A binder for this carrier domain-containing protein faces a chemically mixed site. Across its helices and loops, charged side chains and exposed backbone lie close to greasy methionines and a phenylalanine. Polar groups that lose their water need new partners, while the nonpolar ones need a snug fit.

The target sequence is: MKDKVEGIIFAAVDGLSHVLAQPVDCTAGSETALFGAEGQLDSMSLVSLIVSVEEAVEEAFGVAIVLASEKAMSARRSPFASVASLTEHVVTLIGEHAHA

The starting antibody Fv is: VH: EVKLVESGGGLVQPGGSLSLSCAASGFTFSDILMTWVRQPPGKALEWLALIDQEDQGETTEYSASVKGRFTISRDNSQSILYLQMNALRAEDSATYYCTRFPILFYGSDYWGQGTTLTVSS VL: DIQMTQSPASLSVSVGETVTITCRATKNIKNFVAWYQQKQGRSPQLLVYAAGGLGDGVPSRFSGSGSGTQFSLRINSLQSEDFGNYYCQHSDDDAFTFGGGTKLEIK

Computed backbone of the complex, before any changes:
């Protein structure tokens, strides 16, 4: 599951990079910085990424997740900070659906 | 329906201590990063401290002006934010606001009405 | 580390005019800027988030713009209830920084 989710996130980042003024540099792999003070995305780019990832997760896993809860958005150690942290966040949310 | 209410302000001598509290309602308090901001009379707003949500370990950051003297804390079961202020100085005289920060980097969407601290001899 | 320089410090204008308040950051801060209104004797209220998003209940005569190092708050067709103080703010992972404020007074 984790590898599949990470692949979804990299594909979404790659798709987003085609429309950004500067493409996201993914050479750091799973440590690629996304959102935050050290991140490569602004607030509008993050929204686009969130939508892409939610859509791809629903297609791949059959579950509708909400990435941008108040809890997630108010976190200083943000689940959106890197590919790795976003992967863990998505995996957690998919697992919570398994208990519904 | 979000509501924040500060209390505990008053008159204190230099070197004294005072604890402020902020009662929160209308949202899941334990999920939200909280801050304290002050405003001296006739002056600009100054951020003082933040405290993380419960799931982030309630870790804290302070501005240089208050670090070592002020302590932010939270009681998530009662939905109360605190600011313990020690070694008070005349320049700490201000109205103190608690605020919530529901989307990091976006701003504080709700503010309390403030509680006033006066430090004078 | 990041400084927010807000201008003008004060402005005297008439109802119906259009005003622009600016805020300059010492570093590129993307769109991580908020604007607040503080009426005399009241607490601040969020007007603008993420440089351009309007807060809940904020009239459409307010607009925010900018990215990088230069940000603006614009008030079209100024109303009597708009007089007061305005602040920009940048926030990051471990610190928040307010601008020095702009006092908007009736002429």
């Amino acid at each position: 599951m984790k590898d599949k989710v990470e692949g979804i996130i990299f594909a979404a980042v790659d798709g987003l990079s085609h429309v950004l003024a500067q493409p996201v540099d993914c050479t750091a792999g799973s440590e690629t910085a996304l959102f935050g003070a050290e991140g490569q995305l602004d607030s509008m780019s993050l929204v686009s990424l969130i939508v892409s990832v939610e859509e791809a997760v629903e297609e791949a896993f059959g579950v509708a997740i909400v990435l941008a809860s108040e809890k997630a958005m108010s976190a200083r150690r943000s689940p959106f900070a890197s590919v790795a942290s976003l992967t863990e966040h998505v995996v957690t949310l998919i697992g919570e659906h398994a208990h519904a | 329906e979000v509501k924040l209410v500060e209390s505990g302000g008053g008159l204190v001598q230099p070197g004294g201590s005072l604890s402020l509290s902020c009662a929160a309602s209308g949202f899941t308090f334990s999920d939200i990063l909280m801050t304290w901001v002050r405003q001296p009379p006739g002056k600009a707003l100054e951020w003082l401290a933040l405290i993380d949500q419960e799931d982030q370990g309630e870790t804290t950051e302070y501005s240089a002006s208050v670090k070592g003297r002020f302590t932010i804390s939270r009681d998530n079961s009662q939905s109360i934010l605190y600011l313990q202020m020690n070694a008070l100085r005349a320049e700490d005289s201000a109205t103190y606001y608690c605020t919530r920060f529901p989307i990091l980097f976006y701003g504080s969407d709700y503010w309390g009405q403030g509680t006033t601290l006066t430090v004078s001899s | 580390d990041i400084q927010m320089t807000q201008s003008p410090a004060s402005l005297s204008v008439s109802v119906g005019e259009t005003v622009t308040i600016t805020c300059r950051a010492t570093k590129n801060i993307k769109n991580f800027v908020a604007w607040y209104q503080q009426k005399q004797g009241r607490s601040p209220q969020l007007l603008v988030y993420a440089a351009g998003g309007l807060g809940d209940g904020v009239p459409s005569r307010f607009s925010g713009s900018g990215s990088g190092t230069q940000f603006s708050l614009r008030i079209n067709s100024l109303q009597s209830e708009d007089f007061g103080n305005y602040y920009c703010q940048h926030s990051d992972d471990d610190a928040f920084t307010f601008g020095g404020g702009t006092k908007l007074e009736i002429k």

Every structure and outcome here is a computational prediction, and none comes from an assay. Numbering is sequential along each chain. Antibody residues are marked heavy or light, and unmarked residues belong to the target. Each mutant is built on, and compared with, the best design so far: the working design.

## Tyrosine in CDR-H2

Does heavy D52Y tend to improve or spoil binding? It is predicted to spoil it badly, so it is dropped. Heavy D52 packs against R76 and forms a salt bridge with it, which neutral tyrosine cannot do. That may be the cause, but the mutant's pose is too uncertain to read contacts from.

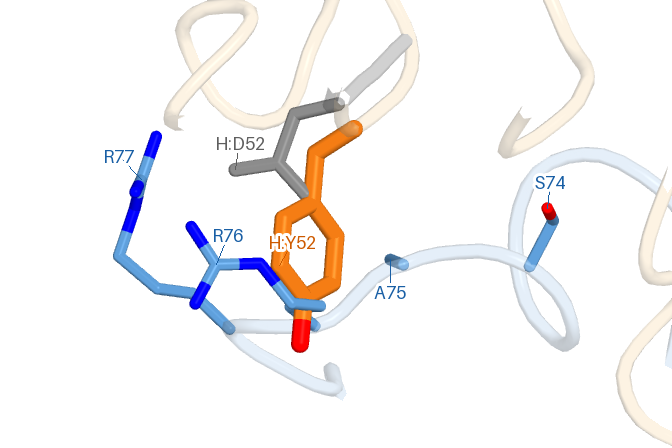
Heavy D52Y laid onto the earlier pose near S74, A75, R76 and R77, with the old side chain gray, the new one orange and target residues blue. Here and below, any dashes link polar atoms that lie close in one sampled model; the text follows the consensus of the predictions, so the two can differ.

## Methionine in CDR-H3

Does heavy P102M disrupt association with the target? No, the prediction is that it promotes association, and this becomes the working design. The proline's backbone hydrogen bond with S74 gives way to methionine packing against M73 and S74, while heavy I103 gains a backbone bond with M73. A long, flexible side chain probably fits this surface better, though neighbouring contacts with F35, G36 and R76 are lost.

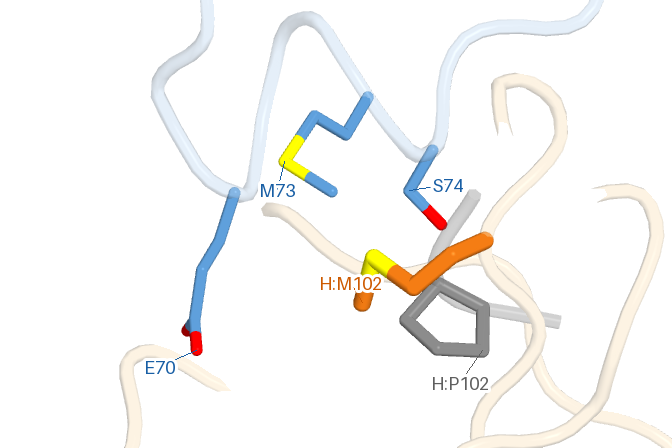
Heavy P102M beside E70, M73 and S74.

## Aspartate in CDR-L1

Should light N31D be a priority when choosing binders to make? Yes, predicted binding rises, and the replacement is kept. In the working design, the asparagine only rests against D42. Aspartate adds hydrogen bonds to S43 and to the backbone of S43 and M44, which apparently outweigh its like charge near D42.

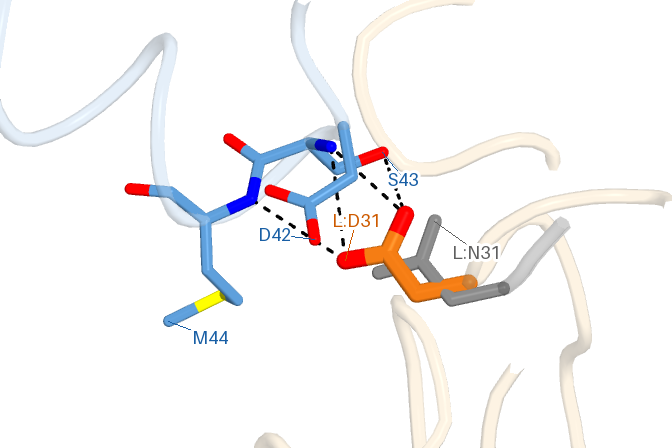
Light N31D beside D42, S43 and M44.

## Phenylalanine in CDR-H3

Should we expect heavy L104F to change binding or leave it intact? Modelled binding stays about the same, so leucine remains. Both residues contact L46 and M73. The ring reaches V47, I50 and F80 but gives up F35 and a backbone hydrogen bond to S43, seemingly an even trade.

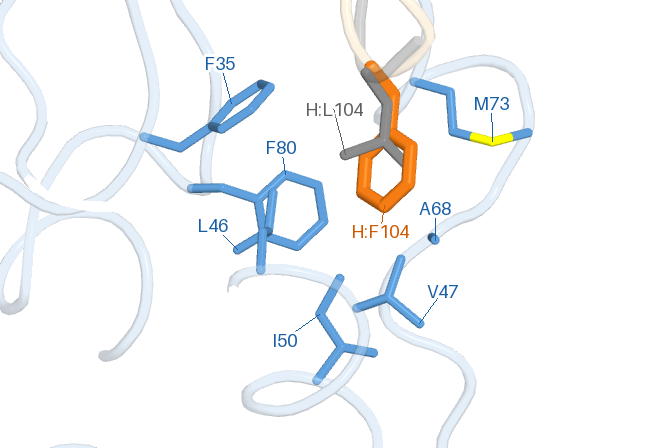
Heavy L104F among F35, L46, V47, I50, M73 and F80.

## Valine in CDR-H3

Does heavy F105V help or hurt? It seems to do neither in the prediction, and is not adopted. Valine packs against M73 just as phenylalanine does, suggesting that this contact needs no aromatic ring.

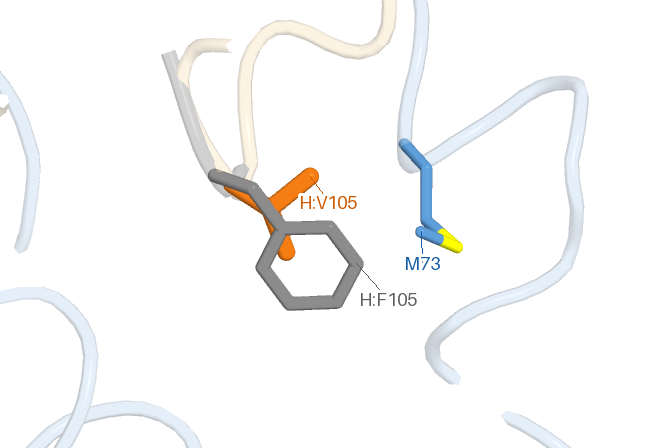
Heavy F105V beside M73.

## Paired changes in CDR-H2 and CDR-H3

Does heavy D52E + heavy L104Y disrupt association? No, computed association is essentially unaffected, and the working design stands. Glutamate preserves the salt bridge with R76, so the longer acid appears to fit. Tyrosine keeps the leucine's contact with F35 and adds G36, but leaves L46 and M73.

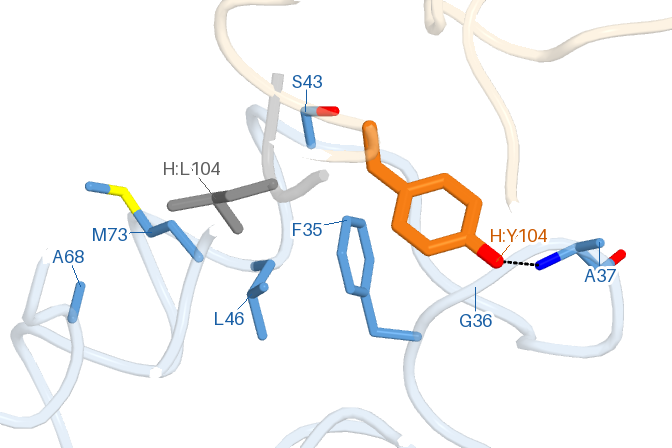
Heavy L104Y with nearby F35, G36, S43, L46 and M73.

## CDR-H2 together with CDR-L1

Is heavy Q53D + light D31V worth prioritizing? No, predicted binding falls sharply, and both are discarded. Heavy Q53 hydrogen-bonds to the backbone of K71 and S74, whereas the shorter aspartate only grazes A75. Valine cannot reproduce light D31's side-chain hydrogen bonds around S43 and has no stable contact. Either loss could be responsible.

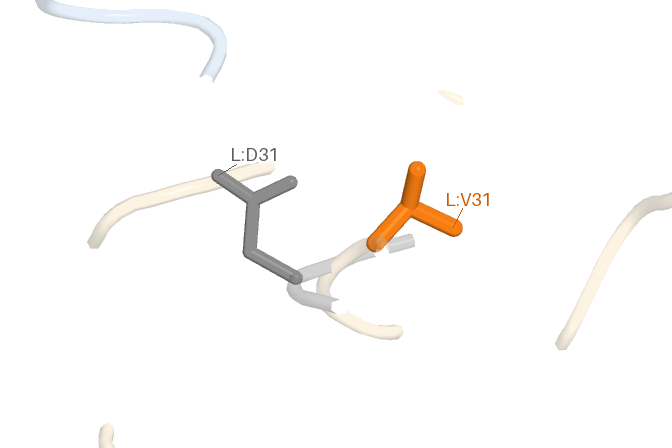
Light D31V, with the old binder laid onto the new pose and no target residue near enough to draw.

## Phenylalanine in CDR-H2

Will heavy D55F alter binding? The prediction leaves it roughly intact, and aspartate stays. The salt bridge with K71 disappears, but phenylalanine still lies against that lysine. Packing along its hydrocarbon stem may compensate, or the bridge may contribute little.

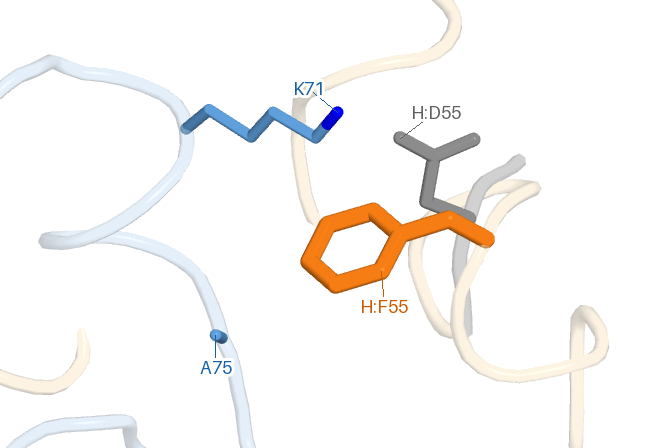
Heavy D55F beside K71 and A75.

## CDR-H3 together with CDR-L2

Does heavy I103P + light G53N improve or spoil binding? It is predicted to improve it, and both enter the working design. Proline gives up the isoleucine's backbone hydrogen bond with M73 and packs on S74 and R76 instead of S74 and A75. Light N53 just brushes M44, where glycine had no lasting contact. Proline may stiffen the loop usefully, but neither replacement is tested alone, so neither can take the credit.

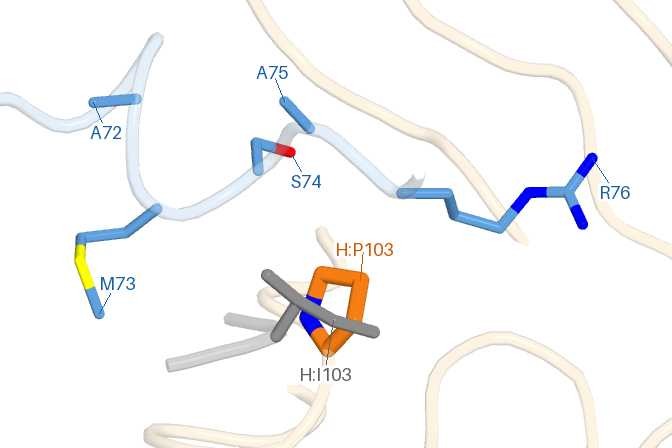
Heavy I103P beside M73, S74, A75 and R76.

## Revisiting heavy position 52

Does heavy D52Y disrupt association in this new background? Yes, predicted association is severely disrupted, and aspartate is retained. Tyrosine still touches R76, but the salt bridge goes, as does the packing of heavy L33 and heavy L50 against that arginine. Since glutamate was tolerated, lost charge and added bulk are both plausible causes.

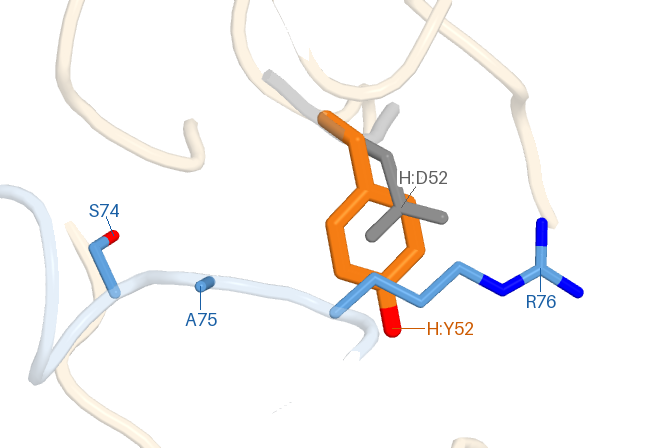
Heavy D52Y beside S74, A75 and R76.

## CDR-H1 together with CDR-L1

Should heavy L33I + light F32G go on the shortlist? No, computed binding drops steeply, so neither is kept. Isoleucine retains the leucine's contacts with S74 and R76 and adds A75. Glycine, lacking a side chain, forfeits the ring's packing on F35, G36 and D42. Heavy D52 also loses its salt bridge with R76, so the damage cannot be pinned on one replacement.

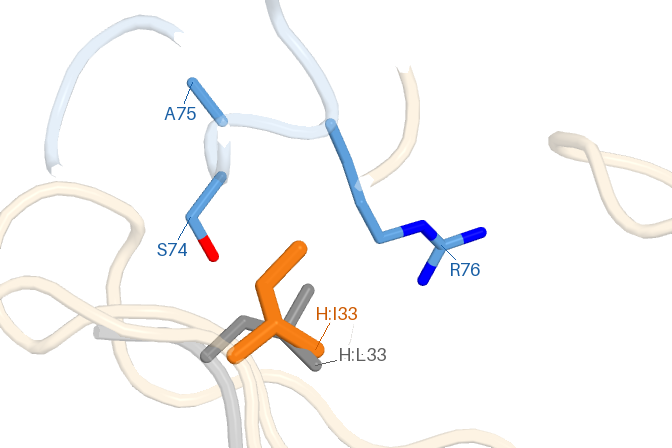
Heavy L33I beside S74, A75 and R76.

## A hydroxyl in CDR-H3

Should heavy Y106F change binding? It is expected to leave it much as it is, and tyrosine stays. Packing against M73 fades to a light touch with phenylalanine, suggesting that neither this contact nor the hydroxyl matters greatly.

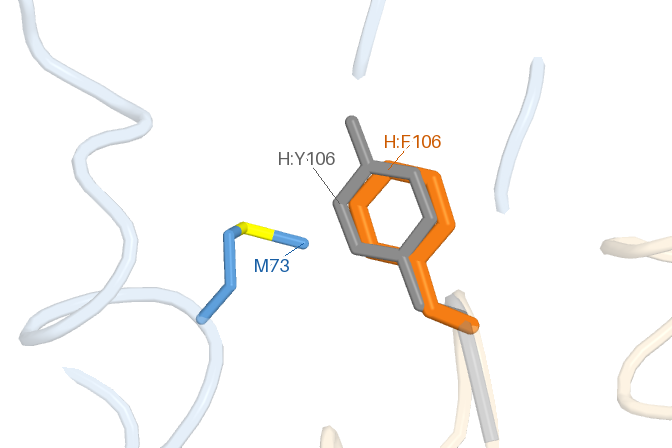
Heavy Y106F beside M73.

## Aromatics on both chains

Does heavy F105V + light F32Y tend to help or harm? The model suggests neither, and the pair is set aside. Valine keeps S43 and M73 while trading V47 for F35. Tyrosine preserves the light-chain ring's packing, reaches S43, and hydrogen-bonds to the backbone of G36 and L41. The contacts do not explain why these additions bring no gain.

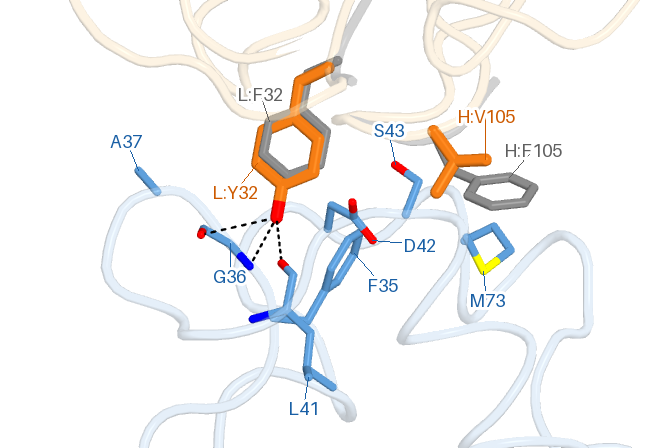
Light F32Y + heavy F105V among F35, G36, L41, D42, S43 and M73.

## Ring replacements in the heavy chain

Does heavy Q56Y + heavy F101H disrupt association? Yes, the predicted disruption is large, and the working design is unchanged. Histidine keeps the phenylalanine's backbone hydrogen bond to S74. Tyrosine retains only A75, losing the glutamine's packing on R77 and its hydrogen bonds with R76 and R77. That makes heavy Q56Y the likelier cause, though it is not isolated.

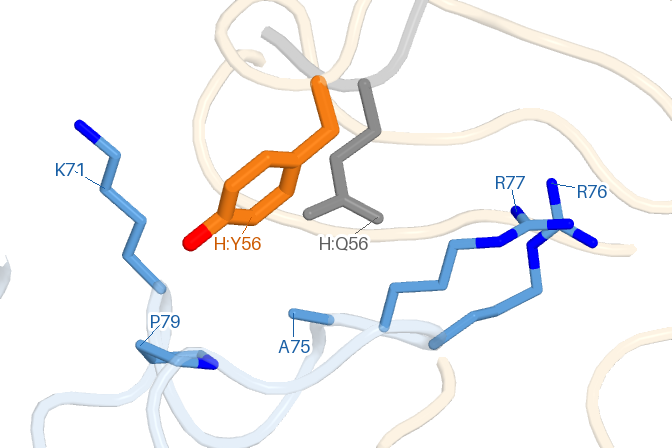
Heavy Q56Y near A75, R76 and R77.

## Glutamine in CDR-L1

Does light D31Q deserve priority? Not particularly: predicted binding is about the same, so aspartate stays. Glutamine keeps the hydrogen bond to S43 but loses the backbone bond and the packing on D42 and S43. Relief from repulsion with D42 may offset this, and a negative charge seems optional here.

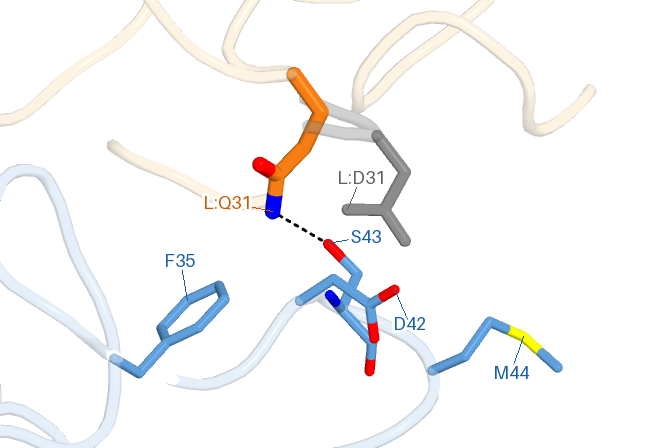
Light D31Q near D42, S43 and M44.

## What this target wants

The best design carries heavy P102M + heavy I103P + light N31D + light G53N. It is predicted to bind far better than the start, with a confidently modelled interface.

Its sequences are: VH: EVKLVESGGGLVQPGGSLSLSCAASGFTFSDILMTWVRQPPGKALEWLALIDQEDQGETTEYSASVKGRFTISRDNSQSILYLQMNALRAEDSATYYCTRFMPLFYGSDYWGQGTTLTVSS VL: DIQMTQSPASLSVSVGETVTITCRATKNIKDFVAWYQQKQGRSPQLLVYAAGNLGDGVPSRFSGSGSGTQFSLRINSLQSEDFGNYYCQHSDDDAFTFGGGTKLEIK

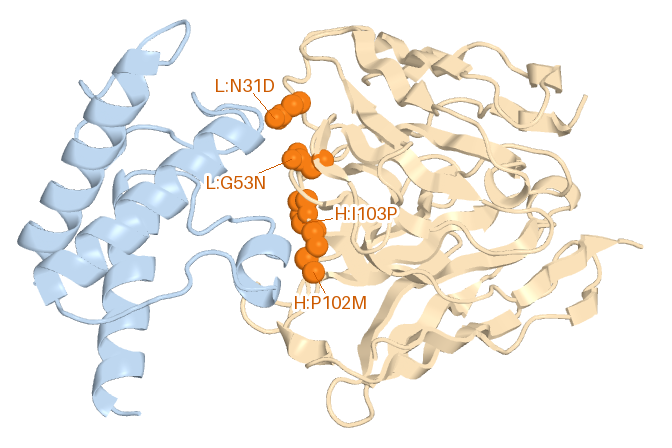
The final complex, with the target pale blue, the binder pale orange and side chains that differ from the start as orange spheres.

The predictions favor an acid at heavy 52 to meet R76, which heavy L33, heavy L50 and heavy E61 also engage. They favor methionine at heavy 102 against M73 and S74, and a side chain at light 31 that hydrogen-bonds to S43. Heavy P103 and light N53 are supported as a pair.

Less directly, they favor glutamines at heavy 53 and 56 to reach the target's backbone, and an aromatic ring at light 32 against F35. Heavy 55 and 104 to 106 tolerate the replacements tried, without benefit.

The clearest thing to avoid is tyrosine at heavy 52. The paired mutants also caution against removing the light 32 ring or sacrificing the hydrogen bonds around S43 and from K71 to R77.